Mutating a nanobody against the trigger factor FKBP-type domain

The starting design was a 123-residue nanobody, with its CDR3 loop lying against an aromatic patch on the FKBP-type PPIase domain of trigger factor from Thioalkalivibrio sulfidiphilus. All structures and changes in binding here were computed, not measured.

Target: GDQVIVDFDGSLDGEAFEGGKGEAMPVELGEGRMLAAFEDQLNGMKPGDEKTIDVPFPEDYPAENLKGKTAQFAIKVREVKEPTLP

Starting nanobody: QVQLQESGGGLVQAGGSLRLSCTASGRISSNYLVGWFRQAPGKEREFVATVIWGGRSTDYADSVKGRFTISRDNAKNTVYLQMNSLKPEDTAVYYCAALSLLSDMRPENVDYWGQGTQVTVSS

Folding the sequences together gives this model.
């Protein structure tokens, strides 16, 4: 799948949390490397698109402040790179 | 590029303690988890403990809760794993690992691995 380069800013109940902000993060769509709720929302987004999404973290997620919670992420797509055929 | 270097492994008797260190070279983003996985002979790598690189929130596997403590020293770019009340079941190679907070927390999704340090707990 495509590679998407994103900025994101996450919050819990309107408050920023540790580790919730990132810039120019590459995401390989379709690889299953990211939480599905986050990765799936990037499908179809174009450069310059912005979206706020809900990301539910699993109950067993290994970050105590996030496990079992739903965070809001403000996403901005910088780039979309199509895969190179073999 | 980030390189992770573990130290502190060794042989210890059951009930004893060890402290592992992991020093990062290069820049790790504040949205990363840094922590420890371990691999016992004949088993897959399993999660042990993490801390958010840009913060203080931690988590532990159920099998080590109350016995292991992860901590971070910002000035030294280092995470520590204090392992107390060690059991023979804790025998494994311990790997320092760094991965994005938003990743699906499986070993194949780890962005950076250390080389591993052997911990052997004798009965």
């Amino acid at each position: 799948g495509d590679q998407v380069i994103v900025d994101f800013d996450g919050s819990l109940d309107g408050e920023a949390f540790e580790g919730g902000k990132g810039e120019a993060m590459p995401v390989e769509l379709g690889e299953g490397r990211m939480l599905a709720a986050f990765e799936d929302q990037l499908n179809g987004m174009k450069p310059g698109d912005e979206k706020t999404i809900d990301v539910p973290f699993p109950e067993d997620y290994p970050a105590e402040n996030l496990k079992g919670k739903t965070a809001q992420f403000a996403i901005k797509v910088r780039e979309v790179k199509e895969p190179t055929l073999p | 590029q980030v390189q992770l270097q573990e130290s502190g492994g060794g042989l210890v008797q059951a009930g004893g303690s060890l402290r592992l260190s992991c020093t990062a070279s290069g820049r790790i983003s504040s949205n990363y988890l840094v922590g420890w996985f371990r691999q016992a002979p004949g088993k897959e790598r399993e999660f042990v403990a993490t801390v958010i690189w840009g913060g203080r929130s931690t988590d532990y596997a159920d099998s080590v809760k109350g016995r292991f403590t992860i901590s971070r020293d910002n000035a030294k770019n280092t995470v520590y794993l204090q392992m107390n009340s060690l059991k023979p079941e804790d025998t494994a190679v311990y790997y320092c690992a760094a991965l994005s907070l938003l990743s699906d927390m499986r070993p194949e999704n780890v962005d950076y691995w250390g080389q591993g340090t052997q911990v052997t707990v004798s009965s």

Numbering runs sequentially along each chain, not by an antibody scheme. The binder's Leu102 rested on the target's Phe8, Phe38, Phe57 and Phe73, while the surrounding CDR3 backbone hydrogen-bonded to target Arg33, Leu35 and Tyr61. CDR2 held target Glu18 and Pro62, and binder Asp59 formed a salt bridge with target Lys67. Each mutation below was made in the binder and judged against the incumbent, the best design so far.

1. When I52V was introduced, the predicted complex was tighter, and this design became the incumbent. In CDR2, valine packed on target Glu18 as isoleucine had. Binder Leu101 gained target Phe57, while binder Thr50 lost its hydrogen bond to target Pro62. The smaller side chain may have let the loops settle differently.

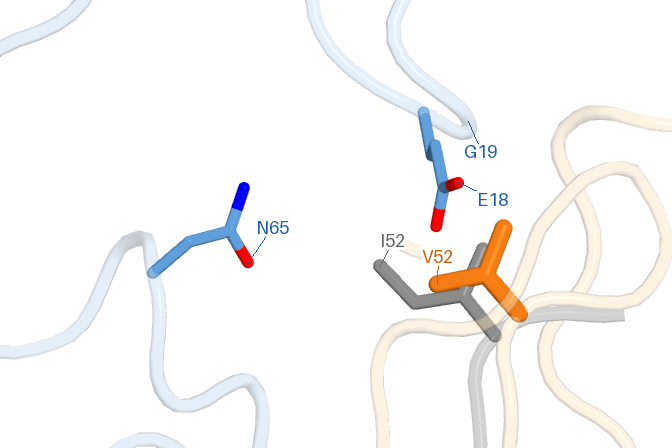
I52V beside target Glu18, Gly19 and Asn65, with the old side chain gray, the new one orange and target residues blue. These views use one predicted model apiece and draw its polar contacts as dashes; a bond that most other predictions lack is treated as absent in the text.

2. CDR3 was altered by S103G, D104E and N109K. Its modelled grip tightened, and all three were carried forward. Ser103 and Asp104 had only grazed the target; now Gly103 made a backbone hydrogen bond to target Tyr61, and Glu104 paired backbones with target Arg33 and packed on Arg33 and Leu35. Asn109 had simply rested on Arg33, whereas Lys109 hydrogen-bonded to it and to the target's Glu31 backbone. Binder Thr50 also regained its bond. No single mutation could take the credit.

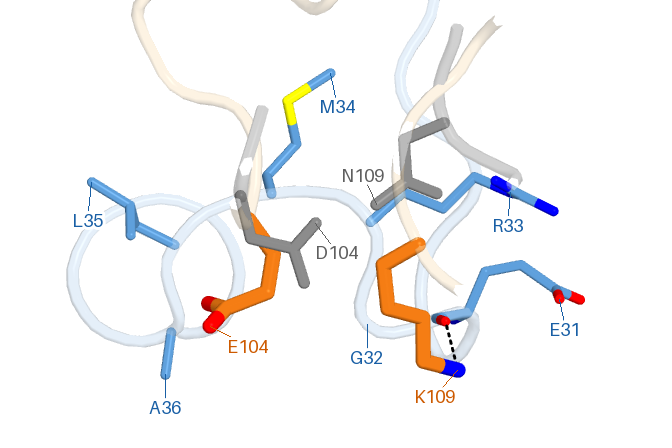
D104E and N109K alongside target Glu31 through Ala36.

3. Together, N31L, T50L and S57H made the nanobody bind far worse in the prediction. No reliable pose emerged. In CDR1, Asn31 had packed on target Phe8 and Gly19; in CDR2, Thr50 and Ser57 had hydrogen-bonded to target Pro62 and Glu18. Trading small polar side chains for bulkier ones may have crowded these sites, but the effects could not be separated.

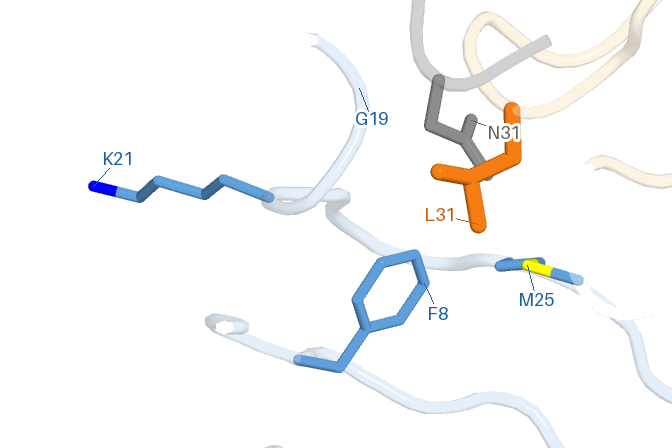
N31L near target Phe8, Gly19, Lys21 and Met25.

4. L102N rendered the binder far less sticky in the model, which could not place it with confidence. Leu102 had packed on target Phe8, Phe38 and Phe73 and paired backbones with Leu35. An amide is costly to bury among aromatic rings, and this version of CDR3 perhaps could not accommodate it.

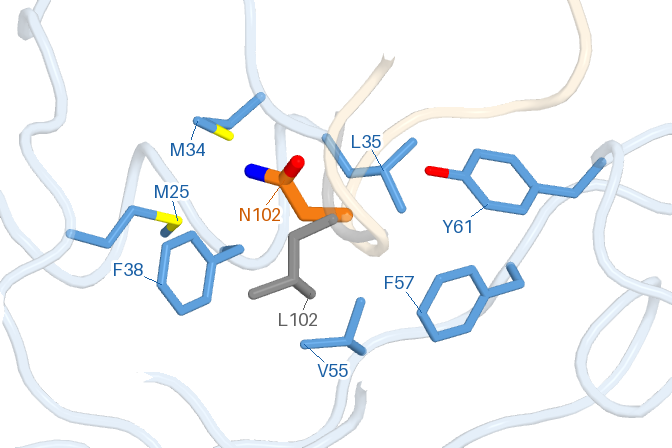
L102N laid onto the earlier design's pose, near target Met34, Leu35, Phe38 and Phe57.

5. The prediction was that L102I weakened binding greatly. Isoleucine kept leucine's contacts and added target Met34. Elsewhere, however, binder Leu33 came off target Pro62 and Ala63, and binder Thr50 lost its bond to Pro62. Branching nearer the backbone may have shifted the nanobody, so greasiness alone seemed insufficient.

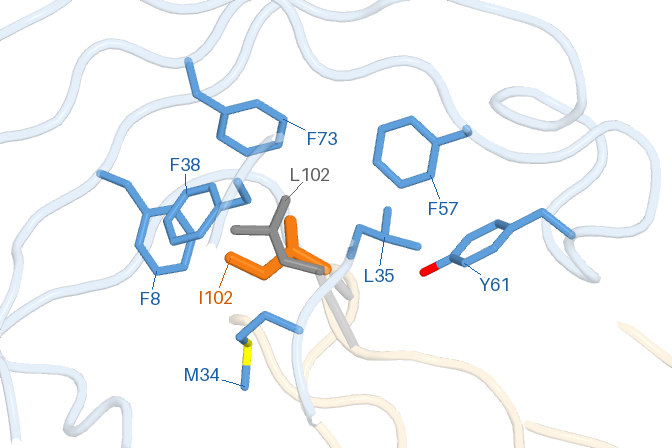
L102I among target Phe8, Met34, Phe38 and Phe73.

6. With L33T, S100Q and E108K introduced, the computed complex was far weaker. Its pose became uncertain. Binder Leu33 had covered target Pro62 and Ala63, Ser100 had touched target Met34 and bonded to Tyr61, and Glu108 had brushed target Arg33. Lost hydrophobic cover, crowding or a new positive charge near arginine could each have contributed.

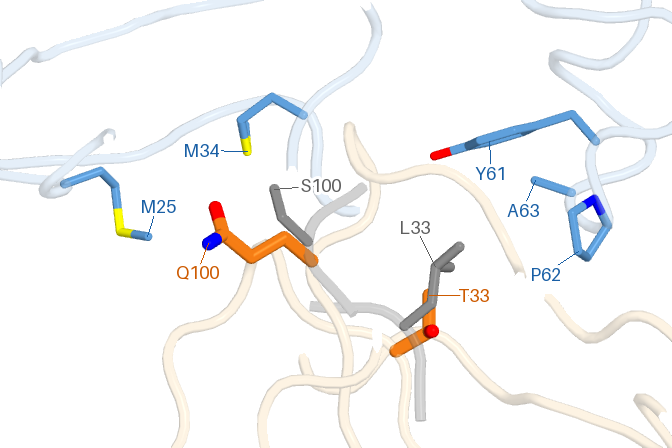
S100Q and L33T with target Met25, Met34, Tyr61, Pro62 and Ala63.

7. CDR1 was altered by N31S, and the predicted grip loosened. Serine still packed on target Phe8 and Gly19, but binder Leu33 lost target Ala63 and binder Thr50 again lost its bond to Pro62. The longer asparagine may have helped keep the nanobody seated.

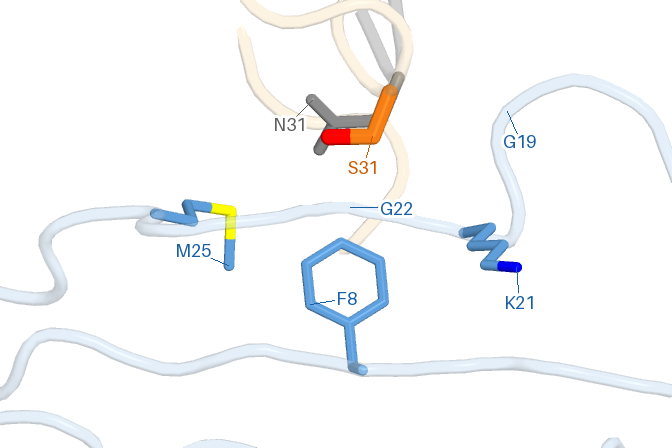
N31S next to target Phe8, Gly19 and Gly22.

8. G55K was predicted to make the nanobody bind far worse. Gly55 in CDR2 had scarcely touched target Glu18, and although lysine offered a complementary charge, no dependable pose resulted. Glycine permits backbone angles that other residues resist, which this turn may have needed.

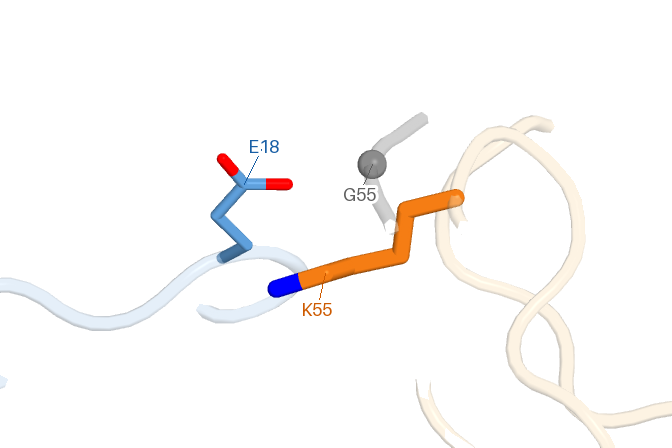
G55K beside target Glu18.

9. S57G left the modelled binder much less sticky. Ser57 had hydrogen-bonded to target Glu18 through both backbone and side chain, and with glycine the docking became uncertain. Removing the hydroxyl and adding flexibility probably undid that hold.

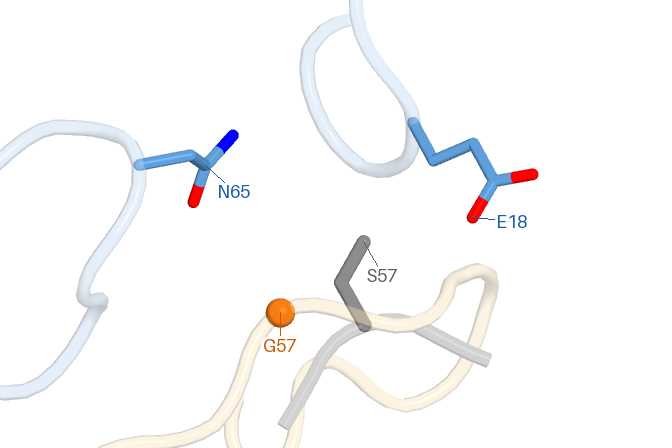
S57G near target Glu18 and Asn65.

10. By the computed estimate, L101I strengthened binding, giving a new incumbent. Like leucine, isoleucine packed on target Phe17, Gly19 and Leu66 and kept the backbone bond to Tyr61. Its neighbour Leu102 gained target Val55, suggesting that the branched side chain had subtly repositioned the CDR3 tip.

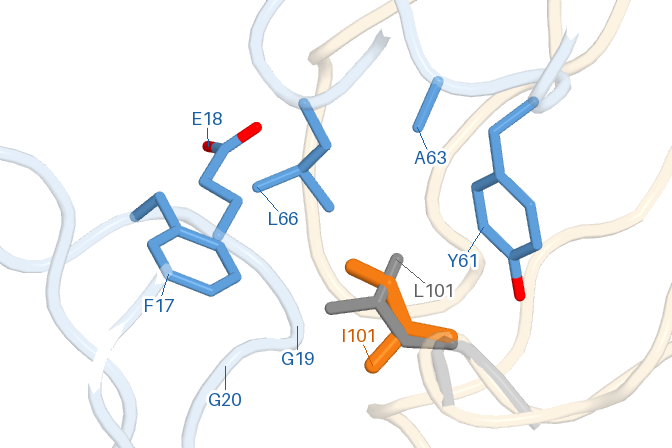
L101I against target Phe17, Gly19, Tyr61 and Leu66.

11. When K109N restored the starting residue, the predicted complex was much weaker. Lys109 had packed on target Gly32 and hydrogen-bonded to Glu31 and Arg33; asparagine gave no trustworthy pose. The remodelled CDR3 had apparently come to depend on lysine's reach or charge.

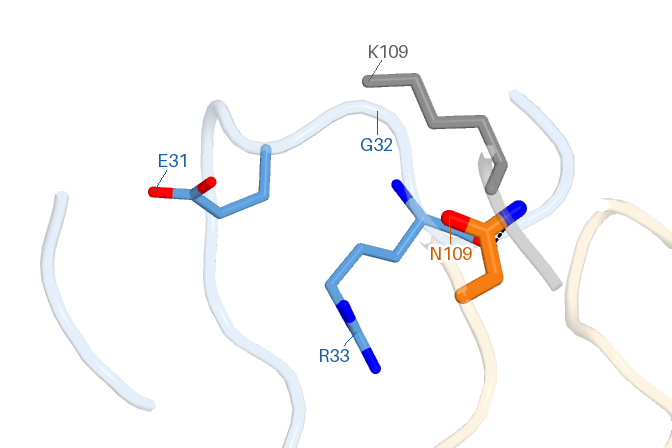
K109N by target Glu31, Gly32 and Arg33.

12. The binder was altered by L102N again, now beside Ile101. Its modelled grip tightened, and this design became the incumbent. Asparagine kept target Phe8, Phe73 and the backbone pairing with Leu35, gave up Phe38 and Val55, and gained Met34. Binder Asn31 also reached target Gly22, and Ser100 reached Met25. Only L101I distinguished this design from design 4, so the neighbour evidently determined whether the amide suited the pocket, though the contacts did not show why.

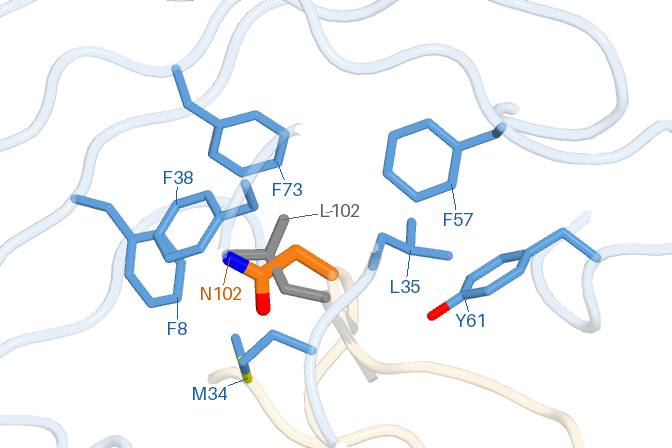
L102N among target Phe8, Met34, Leu35 and Phe73.

13. Y32W made the nanobody bind worse in the model. Tyr32 in CDR1 had only skimmed target Met25. Tryptophan found no lasting contact, and binder Ser100 lost Met25, perhaps because the larger ring disturbed the adjacent CDR3.

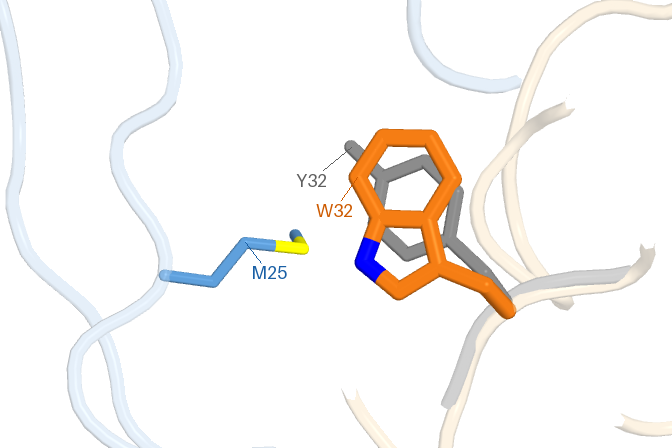
Y32W near target Met25.

14. G55S rendered the binder far less sticky, as predicted by the model. Serine packed on target Glu18, which glycine had hardly reached, but binder Arg56 and Ser57 lost their hydrogen bonds to it. Along with G55K, this suggested that even a small side chain distorted the turn.

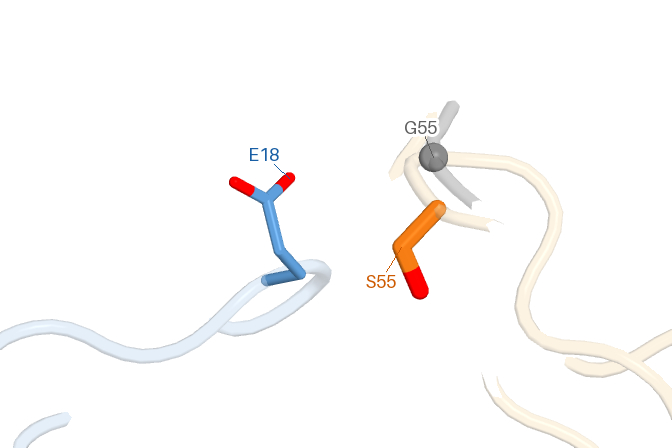
G55S beside target Glu18.

15. The expectation from the model was that N102D weakened binding sharply. Asn102 had sat against target Phe8, Met34 and Phe73, whereas aspartate yielded no convincing pose. The two are nearly the same shape, so the likely cost was burying a negative charge in a nonpolar pocket.

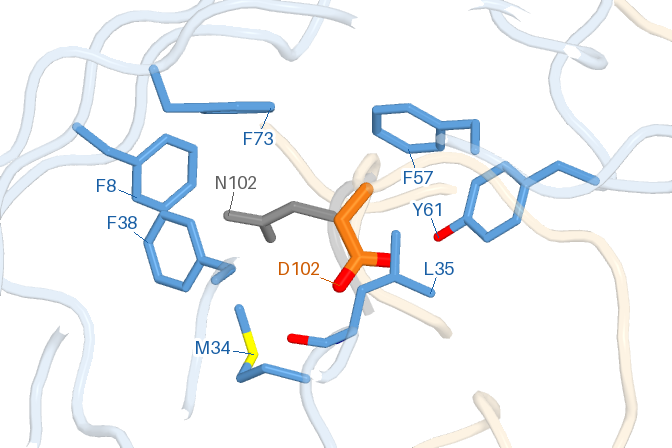
N102D laid onto the earlier design's pose, near target Phe8, Met34 and Phe73.

16. When S100M was introduced, the computed complex was weaker. Methionine kept serine's contact with target Met25 and backbone bond to Tyr61, and added Met34. Binder Asn31, however, lost target Phe8, suggesting that the extra bulk displaced CDR1.

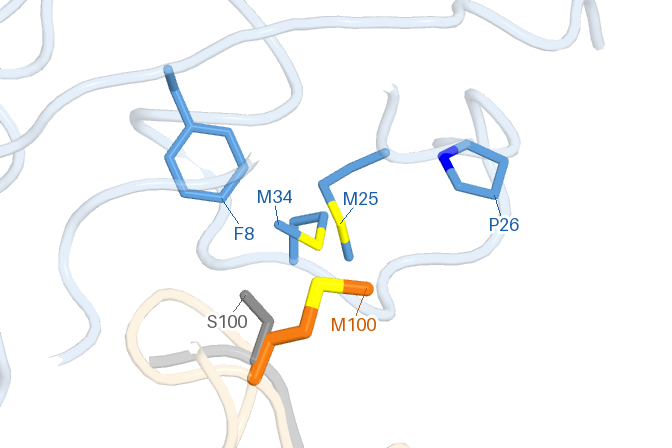
S100M with target Phe8, Met25, Pro26 and Met34.

Design 12 was the best overall, carrying I52V, L101I, L102N, S103G, D104E and N109K. It had a confidently modelled interface and was predicted to bind far better than the start.

Final nanobody: QVQLQESGGGLVQAGGSLRLSCTASGRISSNYLVGWFRQAPGKEREFVATVVWGGRSTDYADSVKGRFTISRDNAKNTVYLQMNSLKPEDTAVYYCAALSINGEMRPEKVDYWGQGTQVTVSS

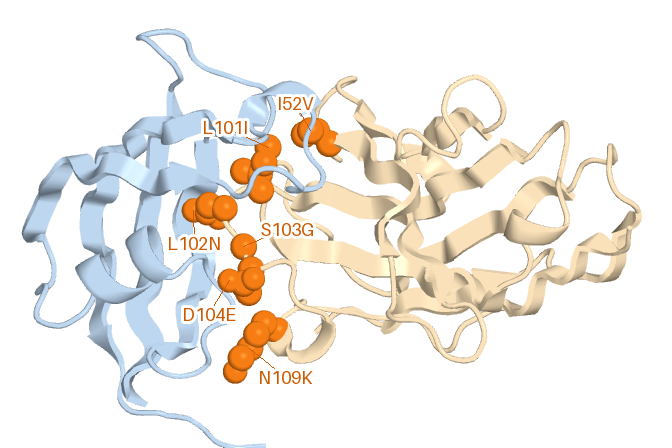
The final complex, with the target pale blue, the binder pale orange and side chains that differ from the start as orange spheres.

For this target, the predictions favored a CDR3 that fitted the aromatic patch while hydrogen-bonding through its backbone to target Arg33, Leu35 and Tyr61. That meant small Ser100, branched hydrophobic Ile101 and an uncharged residue at 102, where asparagine was preferred only beside Ile101. Long, positive Lys109 held the target's Glu31 to Arg33 loop, while Gly103 and Glu104 were favored only as part of a group.

Elsewhere in the binder, the predictions favored Val52, Gly55 and the Ser57 hydroxyl around target Glu18, and Asn31 against target Phe8. Binder Leu33, Phe47, Thr50, Asp59 and Met105 surrounded target Pro62. They disfavored a negative charge at binder position 102, isoleucine there beside Leu101, side chains at 55, and extra bulk at 32 or 100. A new local contact was repeatedly a poor trade when established ones were lost elsewhere.